# A minibinder against a carboxypeptidase regulatory-like domain

The target is a carboxypeptidase regulatory-like domain-containing protein from Nostocales.

Target sequence: MQVVEGSYTPILIPLQPAYTLAGTLTDSKGNPIAGAKVEAIDNSSKSSVISITNNAGVFYLEQLRQGTYQLKVNTKSVEPNTITIKADANTLQELNLKLP

Starting binder: SIVYLEVAGIKIVVFYVDGSRERVDPEDLGIYYDDFSNDPEEVVDDLISIVYNYFKDDDDVLTVSVELIIRLYDENDVLVEVLDYRMRFFFQ

This is the structural model for those sequences.
Amino acid sequence: MQVVEGSYTPILIPLQPAYTLAGTLTDSKGNPIAGAKVEAIDNSSKSSVISITNNAGVFYLEQLRQGTYQLKVNTKSVEPNTITIKADANTLQELNLKLP
Amino acid sequence: SIVYLEVAGIKIVVFYVDGSRERVDPEDLGIYYDDFSNDPEEVVDDLISIVYNYFKDDDDVLTVSVELIIRLYDENDVLVEVLDYRMRFFFQ
Repeated sequence: MQVVEGSYTPILIPLQPAYTLAGTLTDSKGNPIAGAKVEAIDNSSKSSVISITNNAGVFYLEQLRQGTYQLKVNTKSVEPNTITIKADANTLQELNLKLP
Repeated sequence: SIVYLEVAGIKIVVFYVDGSRERVDPEDLGIYYDDFSNDPEEVVDDLISIVYNYFKDDDDVLTVSVELIIRLYDENDVLVEVLDYRMRFFFQ
């Protein structure tokens, strides 16, 4: 790396990868659930990413960073009730949820 | 302890099936910052209901993205917490 004499060295802030959890929400009979709130909660940053399902029960929880998230559907805990996003070249992960 | 909230921001972006996008002012949907309750979960659910019902019958809308920022204050008007909700609605 060549540094210009008598100049400043710029500070570089590396881009953070963004991850997506995507899949379908179904009831106990396998029917899609539309208009449902699927939520990934990051308690450390006090932020939530929410996806409202379509008529096919499809959701996309986007712009997630590495970390552990609490999962809820319409304020209720689900299985799995947490998910951990680790560094991965594949930024899209499938997550299918079934309500009891 | 927390005694009231402030809706500090609502950003709405509509993504159309033709690939175009549009930022929409909350007032165009009848959303006003001082109309919300003091319960963050009620604010979130009310906002979801308004946005969902406004766009659900529009065949040109593919998705809607909403960001909601809520500030929570104690009885001394001290900011205790900032909540960040990022929502995406899928209609097609």

All structures and outcomes here are computed predictions, and none has been checked by experiment.

## The middle of binder strand 4

The first candidate, M87→I/R88→K, is predicted to strengthen binding. Both positions lie in the binder's strand 4, which pairs with a target strand through backbone hydrogen bonds. M87 touches target I50, whereas I87 also reaches I52. K88 keeps the arginine's backbone bonds to those residues and its salt bridge to target E62, while binder Y52 loses contact with target G35. Isoleucine is β-branched and suits a strand, which may help, but neither substitution is tested alone. The pair becomes the reference.

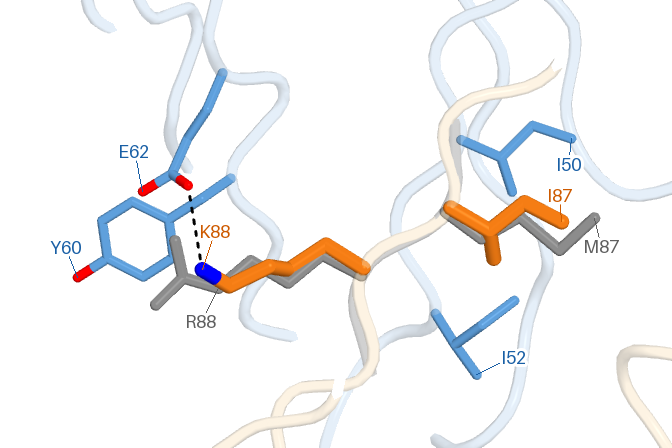
R88→K and M87→I beside target I50, I52, Y60 and E62, with old side chains gray, new ones orange and target residues blue. Each close-up shows one of several predicted models, with close polar atoms joined by dashes; only those that persist from model to model count as bonds in the text.

D84→N/K88→L is expected to be a much weaker binder, and no reliable complex emerges. In the reference, D84 pairs its backbone with target S48 and K88 meets target E62. Leucine cannot form that salt bridge, though the asparagine may share the blame.

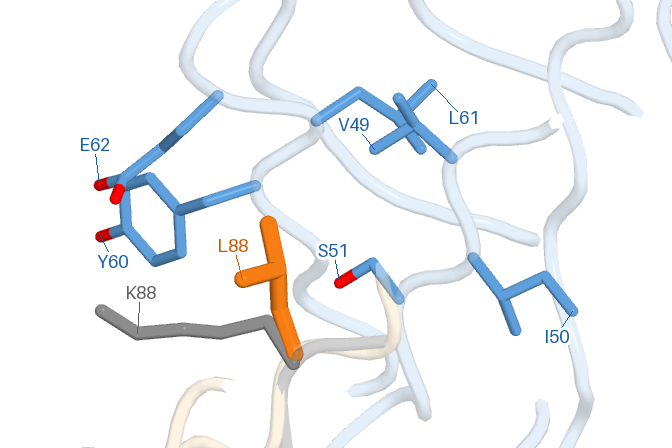
K88→L near target V49, I50, Y60 and E62.

I48→V/Y85→T/R86→A/K88→R is far inferior by the score and also lacks a dependable binding mode. It shortens the helix 1 residue lying against target K37 and I52, removes the ring over target S48, and deletes the side chain that bonds to the backbone of target Q63. Arginine at 88 is compatible with the starting complex, so the three truncations are likelier causes.

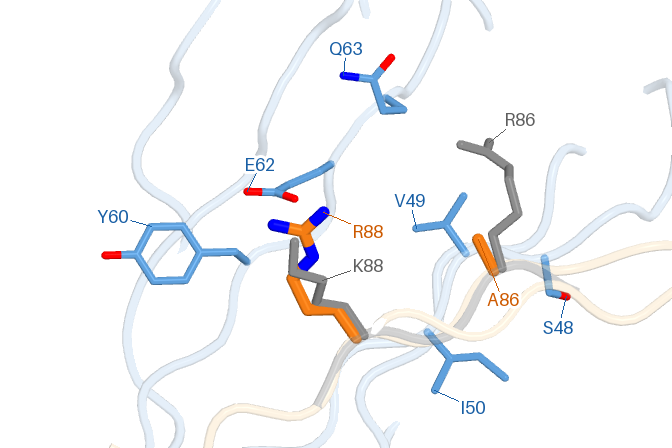
R86→A and K88→R, laid onto the reference pose, near target S48, V49, E62 and Q63.

On its own, Y85→R is predicted to destabilize the complex greatly. The tyrosine rests against target S48, and the arginine hydrogen-bonds to it instead. Even added contacts from binder Y52 to target G35 and I52 do not compensate. A broad ring probably serves this spot better than a flexible, charged chain.

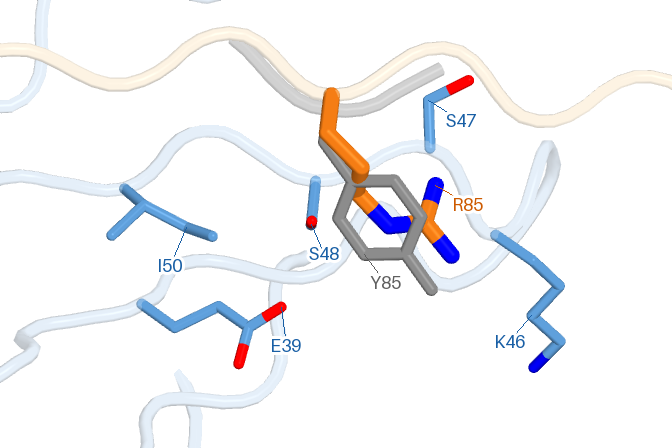
Y85→R among target E39, K46, S47, S48 and I50.

R86→T/K88→Y is predicted to weaken binding. Both positions keep their backbone pairing, but threonine drops the bond to target Q63, and tyrosine lies against target V49 and E62 without a salt bridge. Removing two positive charges near E62 plausibly costs more than the ring returns.

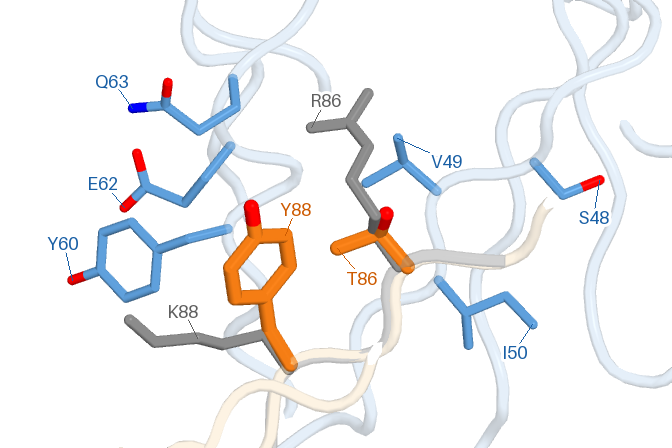
K88→Y and R86→T facing target V49, Y60, E62 and Q63.

The isomeric swap I87→L is far inferior by the score. Leucine retains contact with target I50 but not I52. Since both side chains are equally large and nonpolar, shape seems to matter, perhaps through the way β-branching steadies an extended backbone. The reference keeps I87.

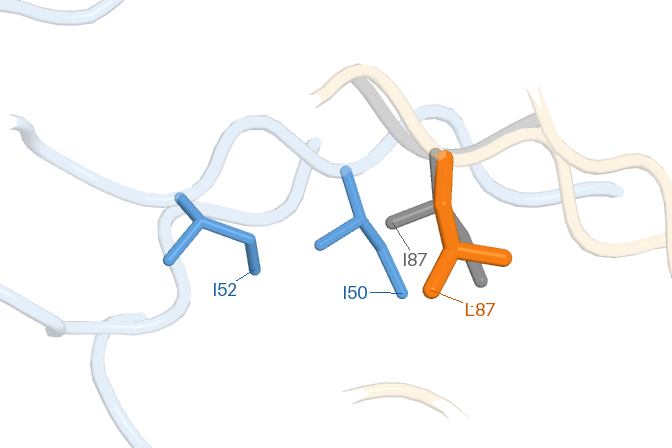
I87→L opposite target I50 and I52.

## Along the strand pairing, from 86 to 90

F90→P is expected to be a stronger binder. Phenylalanine near the end of strand 4 touches target Y60. Proline keeps that contact, adds target F59 and makes a backbone hydrogen bond to target N54. In helix 1, E41 gains a salt bridge to target K37, and Y52 settles against target G35 and I52. Proline usually disrupts the middle of a strand, but at the end its rigid ring may hold the backbone in a useful position. This candidate becomes the reference.

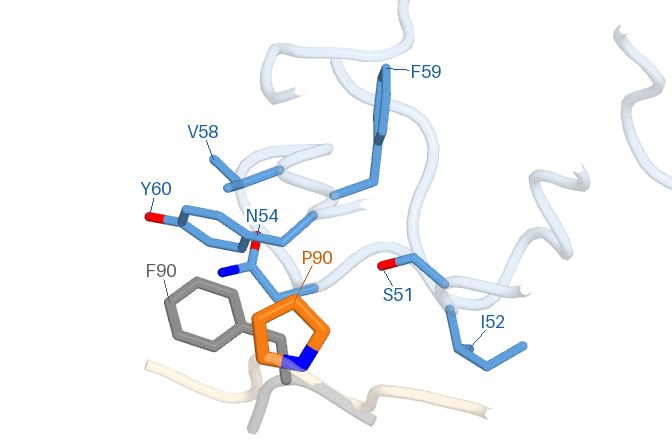
F90→P beside target I52, N54, F59 and Y60.

R86→K leaves predicted binding essentially unchanged. The backbone bonds to target S48 and I50 persist, and lysine leans against target Q63 where arginine bonded to its backbone. That hydrogen bond appears dispensable when a long, positive side chain remains. The reference stays.

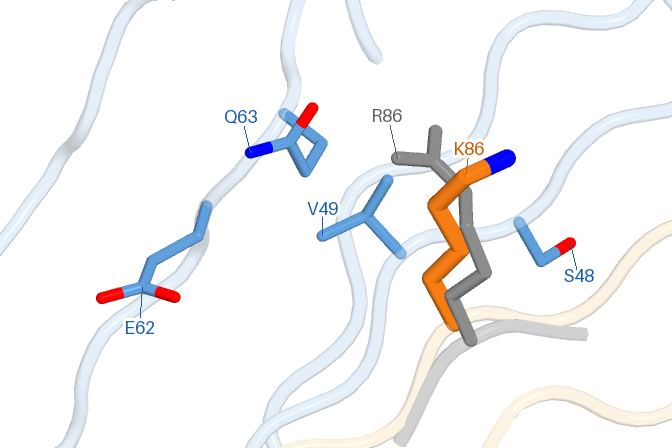
R86→K near target S48, V49, E62 and Q63.

F15→N/R86→K is likewise level with the reference by the score. Position 15, in binder strand 1, has no lasting target contact with either residue, and K86 behaves as before. The bridge from binder E41 to target K37 and the contact of binder I87 with target I52 both lapse, suggesting that neither is essential.

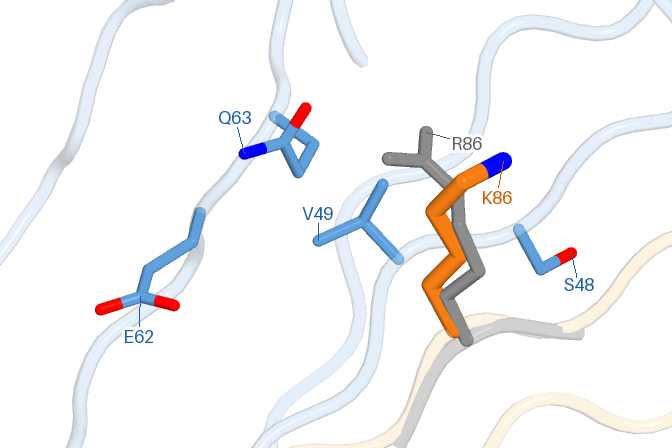
R86→K from the paired substitution, with target S48, V49, E62 and Q63.

I87→Q is predicted to weaken binding sharply. Glutamine still touches target I50 but loses I52, and the binder shifts on the target. A polar amide is a poor partner for two isoleucines and, like leucine, glutamine lacks β-branching.

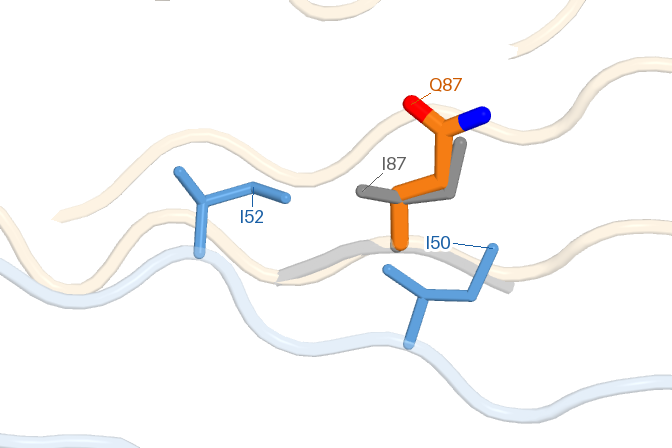
I87→Q next to target I50 and I52.

D57→N/D84→P/K88→R/P90→L is far inferior by the score, with no trustworthy placement of the binder. Loop residue 57 has no regular target contact, and arginine preserves the charge at 88. Proline at 84, however, lacks the amide hydrogen that strand pairing uses, and leucine replaces the ring beside target F59 and Y60. Either could be responsible.

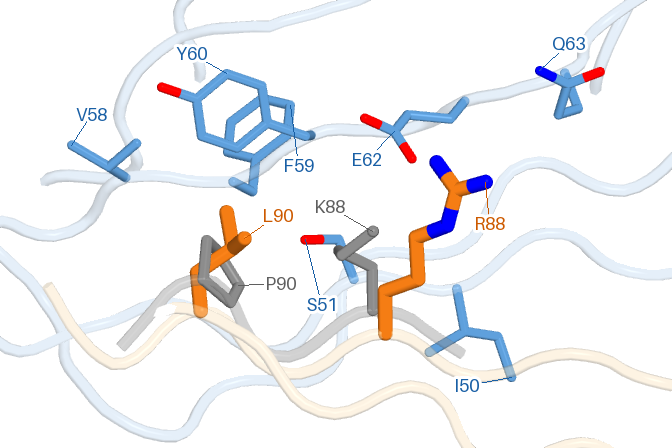
P90→L and K88→R, overlaid on the reference pose, near target I50, F59, Y60 and E62.

## The flank by target K46 and the binder's other strands

L83→Y has little effect on the predicted stability of the complex. The leucine in strand 4 only grazes target K46, while tyrosine lies against it and binder D84 gains a backbone bond to it. The bridge from binder E41 to target K37 disappears. The extra contact brings no net benefit, and L83 stays.

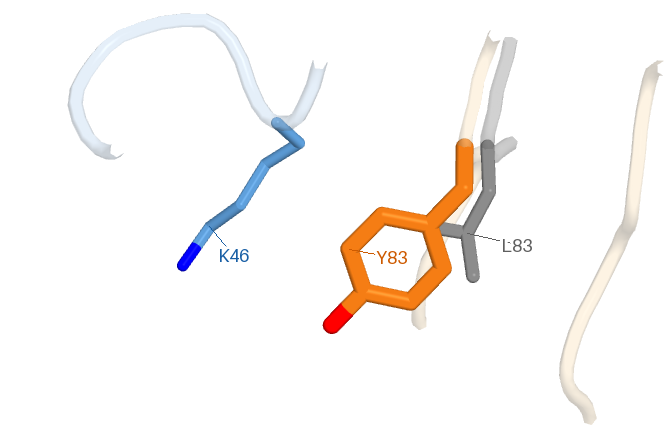
L83→Y alongside target K46.

K11→E/S20→T ties with the reference by the score. These positions in binder strands 1 and 2 make no persistent contact with the target before or after, which probably explains why even a charge reversal is tolerated.

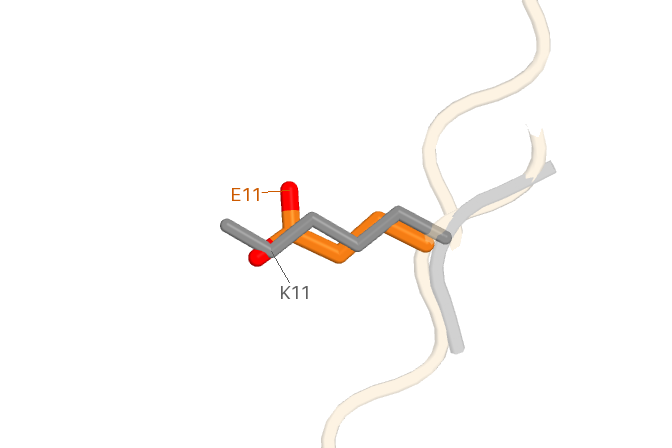
K11→E, with no target residue close enough to be drawn.

T63→S/E67→D/E81→Q/R86→K is predicted to stabilize the complex. Positions 63 and 67, in binder strand 3, stay clear of the target. In strand 4, Q81 trades the glutamate's salt bridge with target K46 for a hydrogen bond to the backbone of target S45, and K86 again leans on target Q63. Binder D84 gains a backbone bond to target S47, while binder E41 and I87 lose target K37 and I52, respectively. R86→K was neutral alone, so the rearrangement near position 81 is a plausible but unisolated cause. All four substitutions enter the reference.

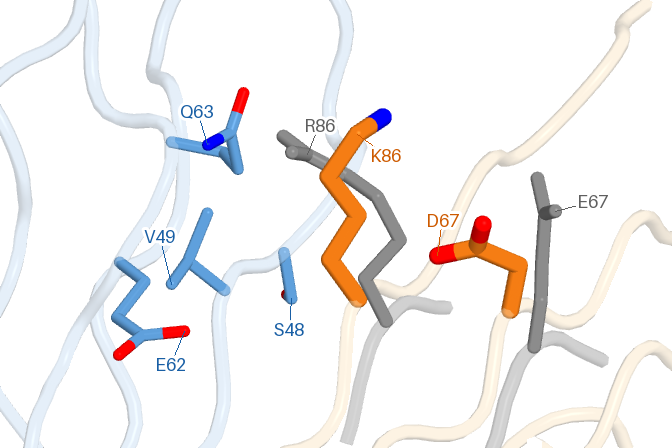
R86→K and E67→D, with target S48, V49, E62 and Q63.

## Helix 1 and the neighboring strand

Y52→F/D84→S/I87→E/Q92→E is expected to be a much weaker binder, and its position on the target is unresolved. It alters the helix residue against target G35 and I52, the strand residue bonded to target S47 and S48, and the terminal residue near target N54. It also sets a charge against nonpolar target I50, the leading suspect given the earlier results at 87.

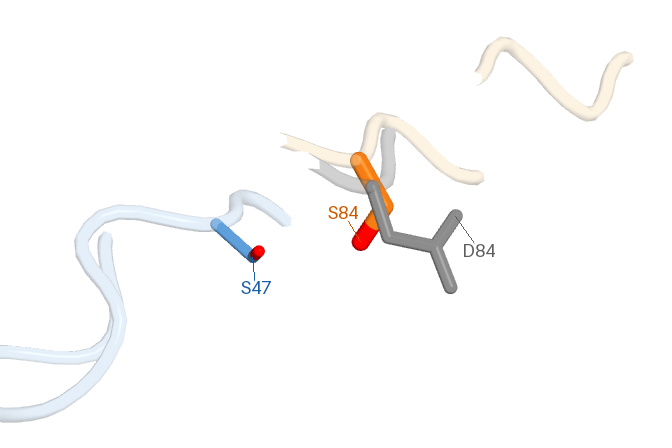
D84→S, superimposed on the reference pose, beside target S47.

Y52→F/Y85→F/K86→Q/P90→D is predicted to destabilize the complex severely. F52 keeps target I52 but loses G35, and F85 still covers target S48. Q86 stays paired but touches target V49 instead of Q63. D90 retains target Y60 without the bond to N54, and binder K88 loses a backbone bond to target S51. Giving up the proline and making the strand more negative near target E62 may both contribute.

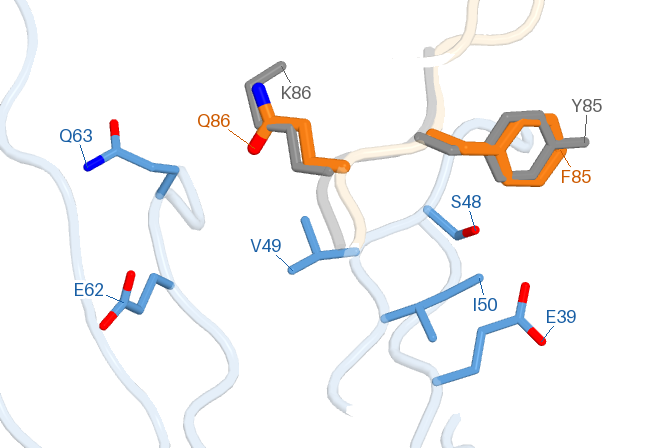
K86→Q and Y85→F among target E39, S48, V49, I50, E62 and Q63.

E41→H/F89→D falls far below the reference by the score and yields no credible complex. E41 in helix 1 only brushes target K37 and T75, whereas F89 in strand 4 covers target I52. Putting a carboxylate on that hydrophobic surface is probably the greater disturbance.

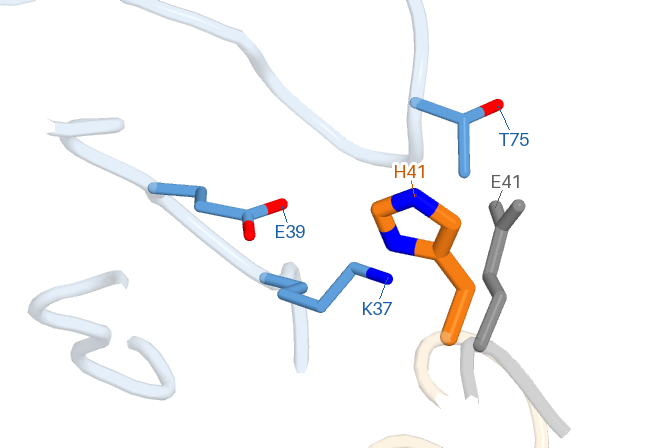
E41→H, placed on the reference pose, near target K37, E39 and T75.

E41→A/Q81→K/K86→I/F91→R is predicted to weaken binding greatly. A41 has no stable contact, and K81 gives up the bond to target S45 while bringing a like charge near target K46. I86 touches target V49 and Q63 but is uncharged. Binder R91 and Q92 gain hydrogen bonds to target N54 and N55, yet binder Y52 loses target G35 and I52, and binder K88 loses target S51. Gains at the tail apparently cannot offset the other changes.

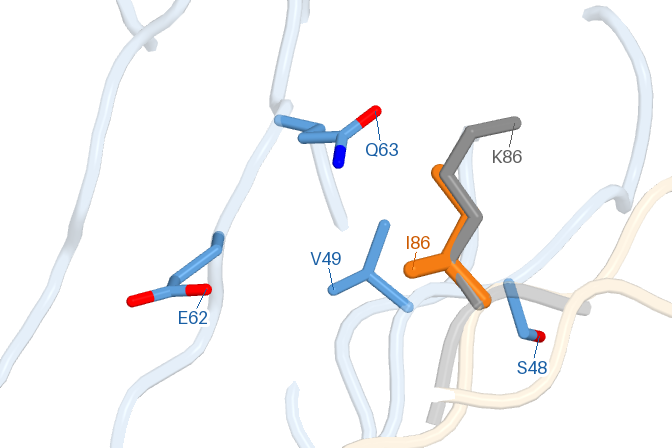
K86→I facing target S48, V49, E62 and Q63.

Y52→N/Q81→Y is about equal to the reference by the score. N52 gives up target G35 and I52, and Y81 gives up the bond to target S45. The contacts do not explain the tie, though it suggests that neither interaction is required. The reference is retained.

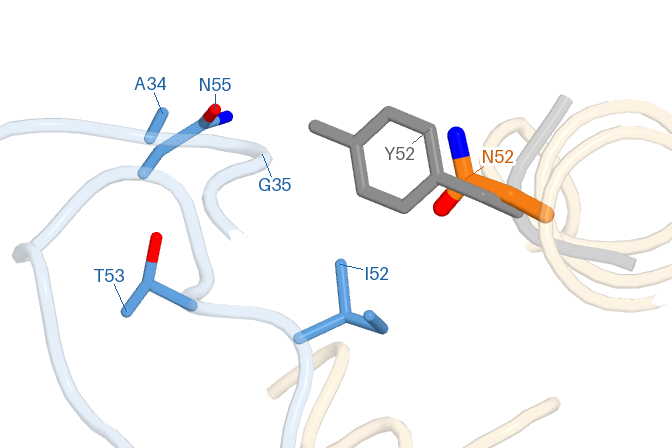
Y52→N near target A34, G35, I52, T53 and N55.

## What the target asks of a binder

The best design carries T63→S/E67→D/E81→Q/R86→K/M87→I/R88→K/F90→P. It is far superior to the start by the score, and its interface is predicted with confidence.

Final binder: SIVYLEVAGIKIVVFYVDGSRERVDPEDLGIYYDDFSNDPEEVVDDLISIVYNYFKDDDDVLSVSVDLIIRLYDENDVLVQVLDYKIKFPFQ

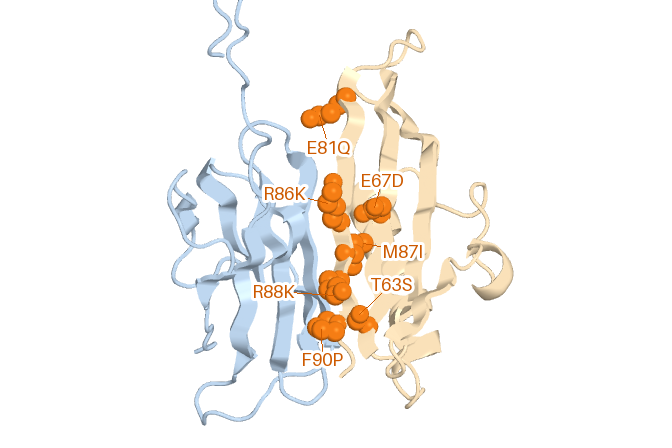
The final complex, with the target pale blue, the binder pale orange and side chains that differ from the start as orange spheres.

The predictions favor a binder that extends the target's sheet, with positions 84, 86 and 88 pairing along target S48, I50 and I52. They favor long, positive side chains at 86 and 88 near target Q63 and E62, and a proline at 90 by target N54 and Y60. On the strand's other face, they favor an aromatic ring at 85 over target S48, isoleucine at 87 against I50, and probably a large nonpolar residue at 89 over I52.

In helix 1, D45 bridges to target K37 and I48 lies against target K37 and I52, although neither is tested alone. Binder positions 52, 81 and 83 appear more forgiving, as do 11, 15 and 20 away from the target. The predictions argue most directly against leucine or glutamine at 87 and arginine at 85. On the evidence of combined substitutions, they also disfavor proline within the paired strand, acidic residues facing the target's isoleucines, and loss of positive charge near target E62.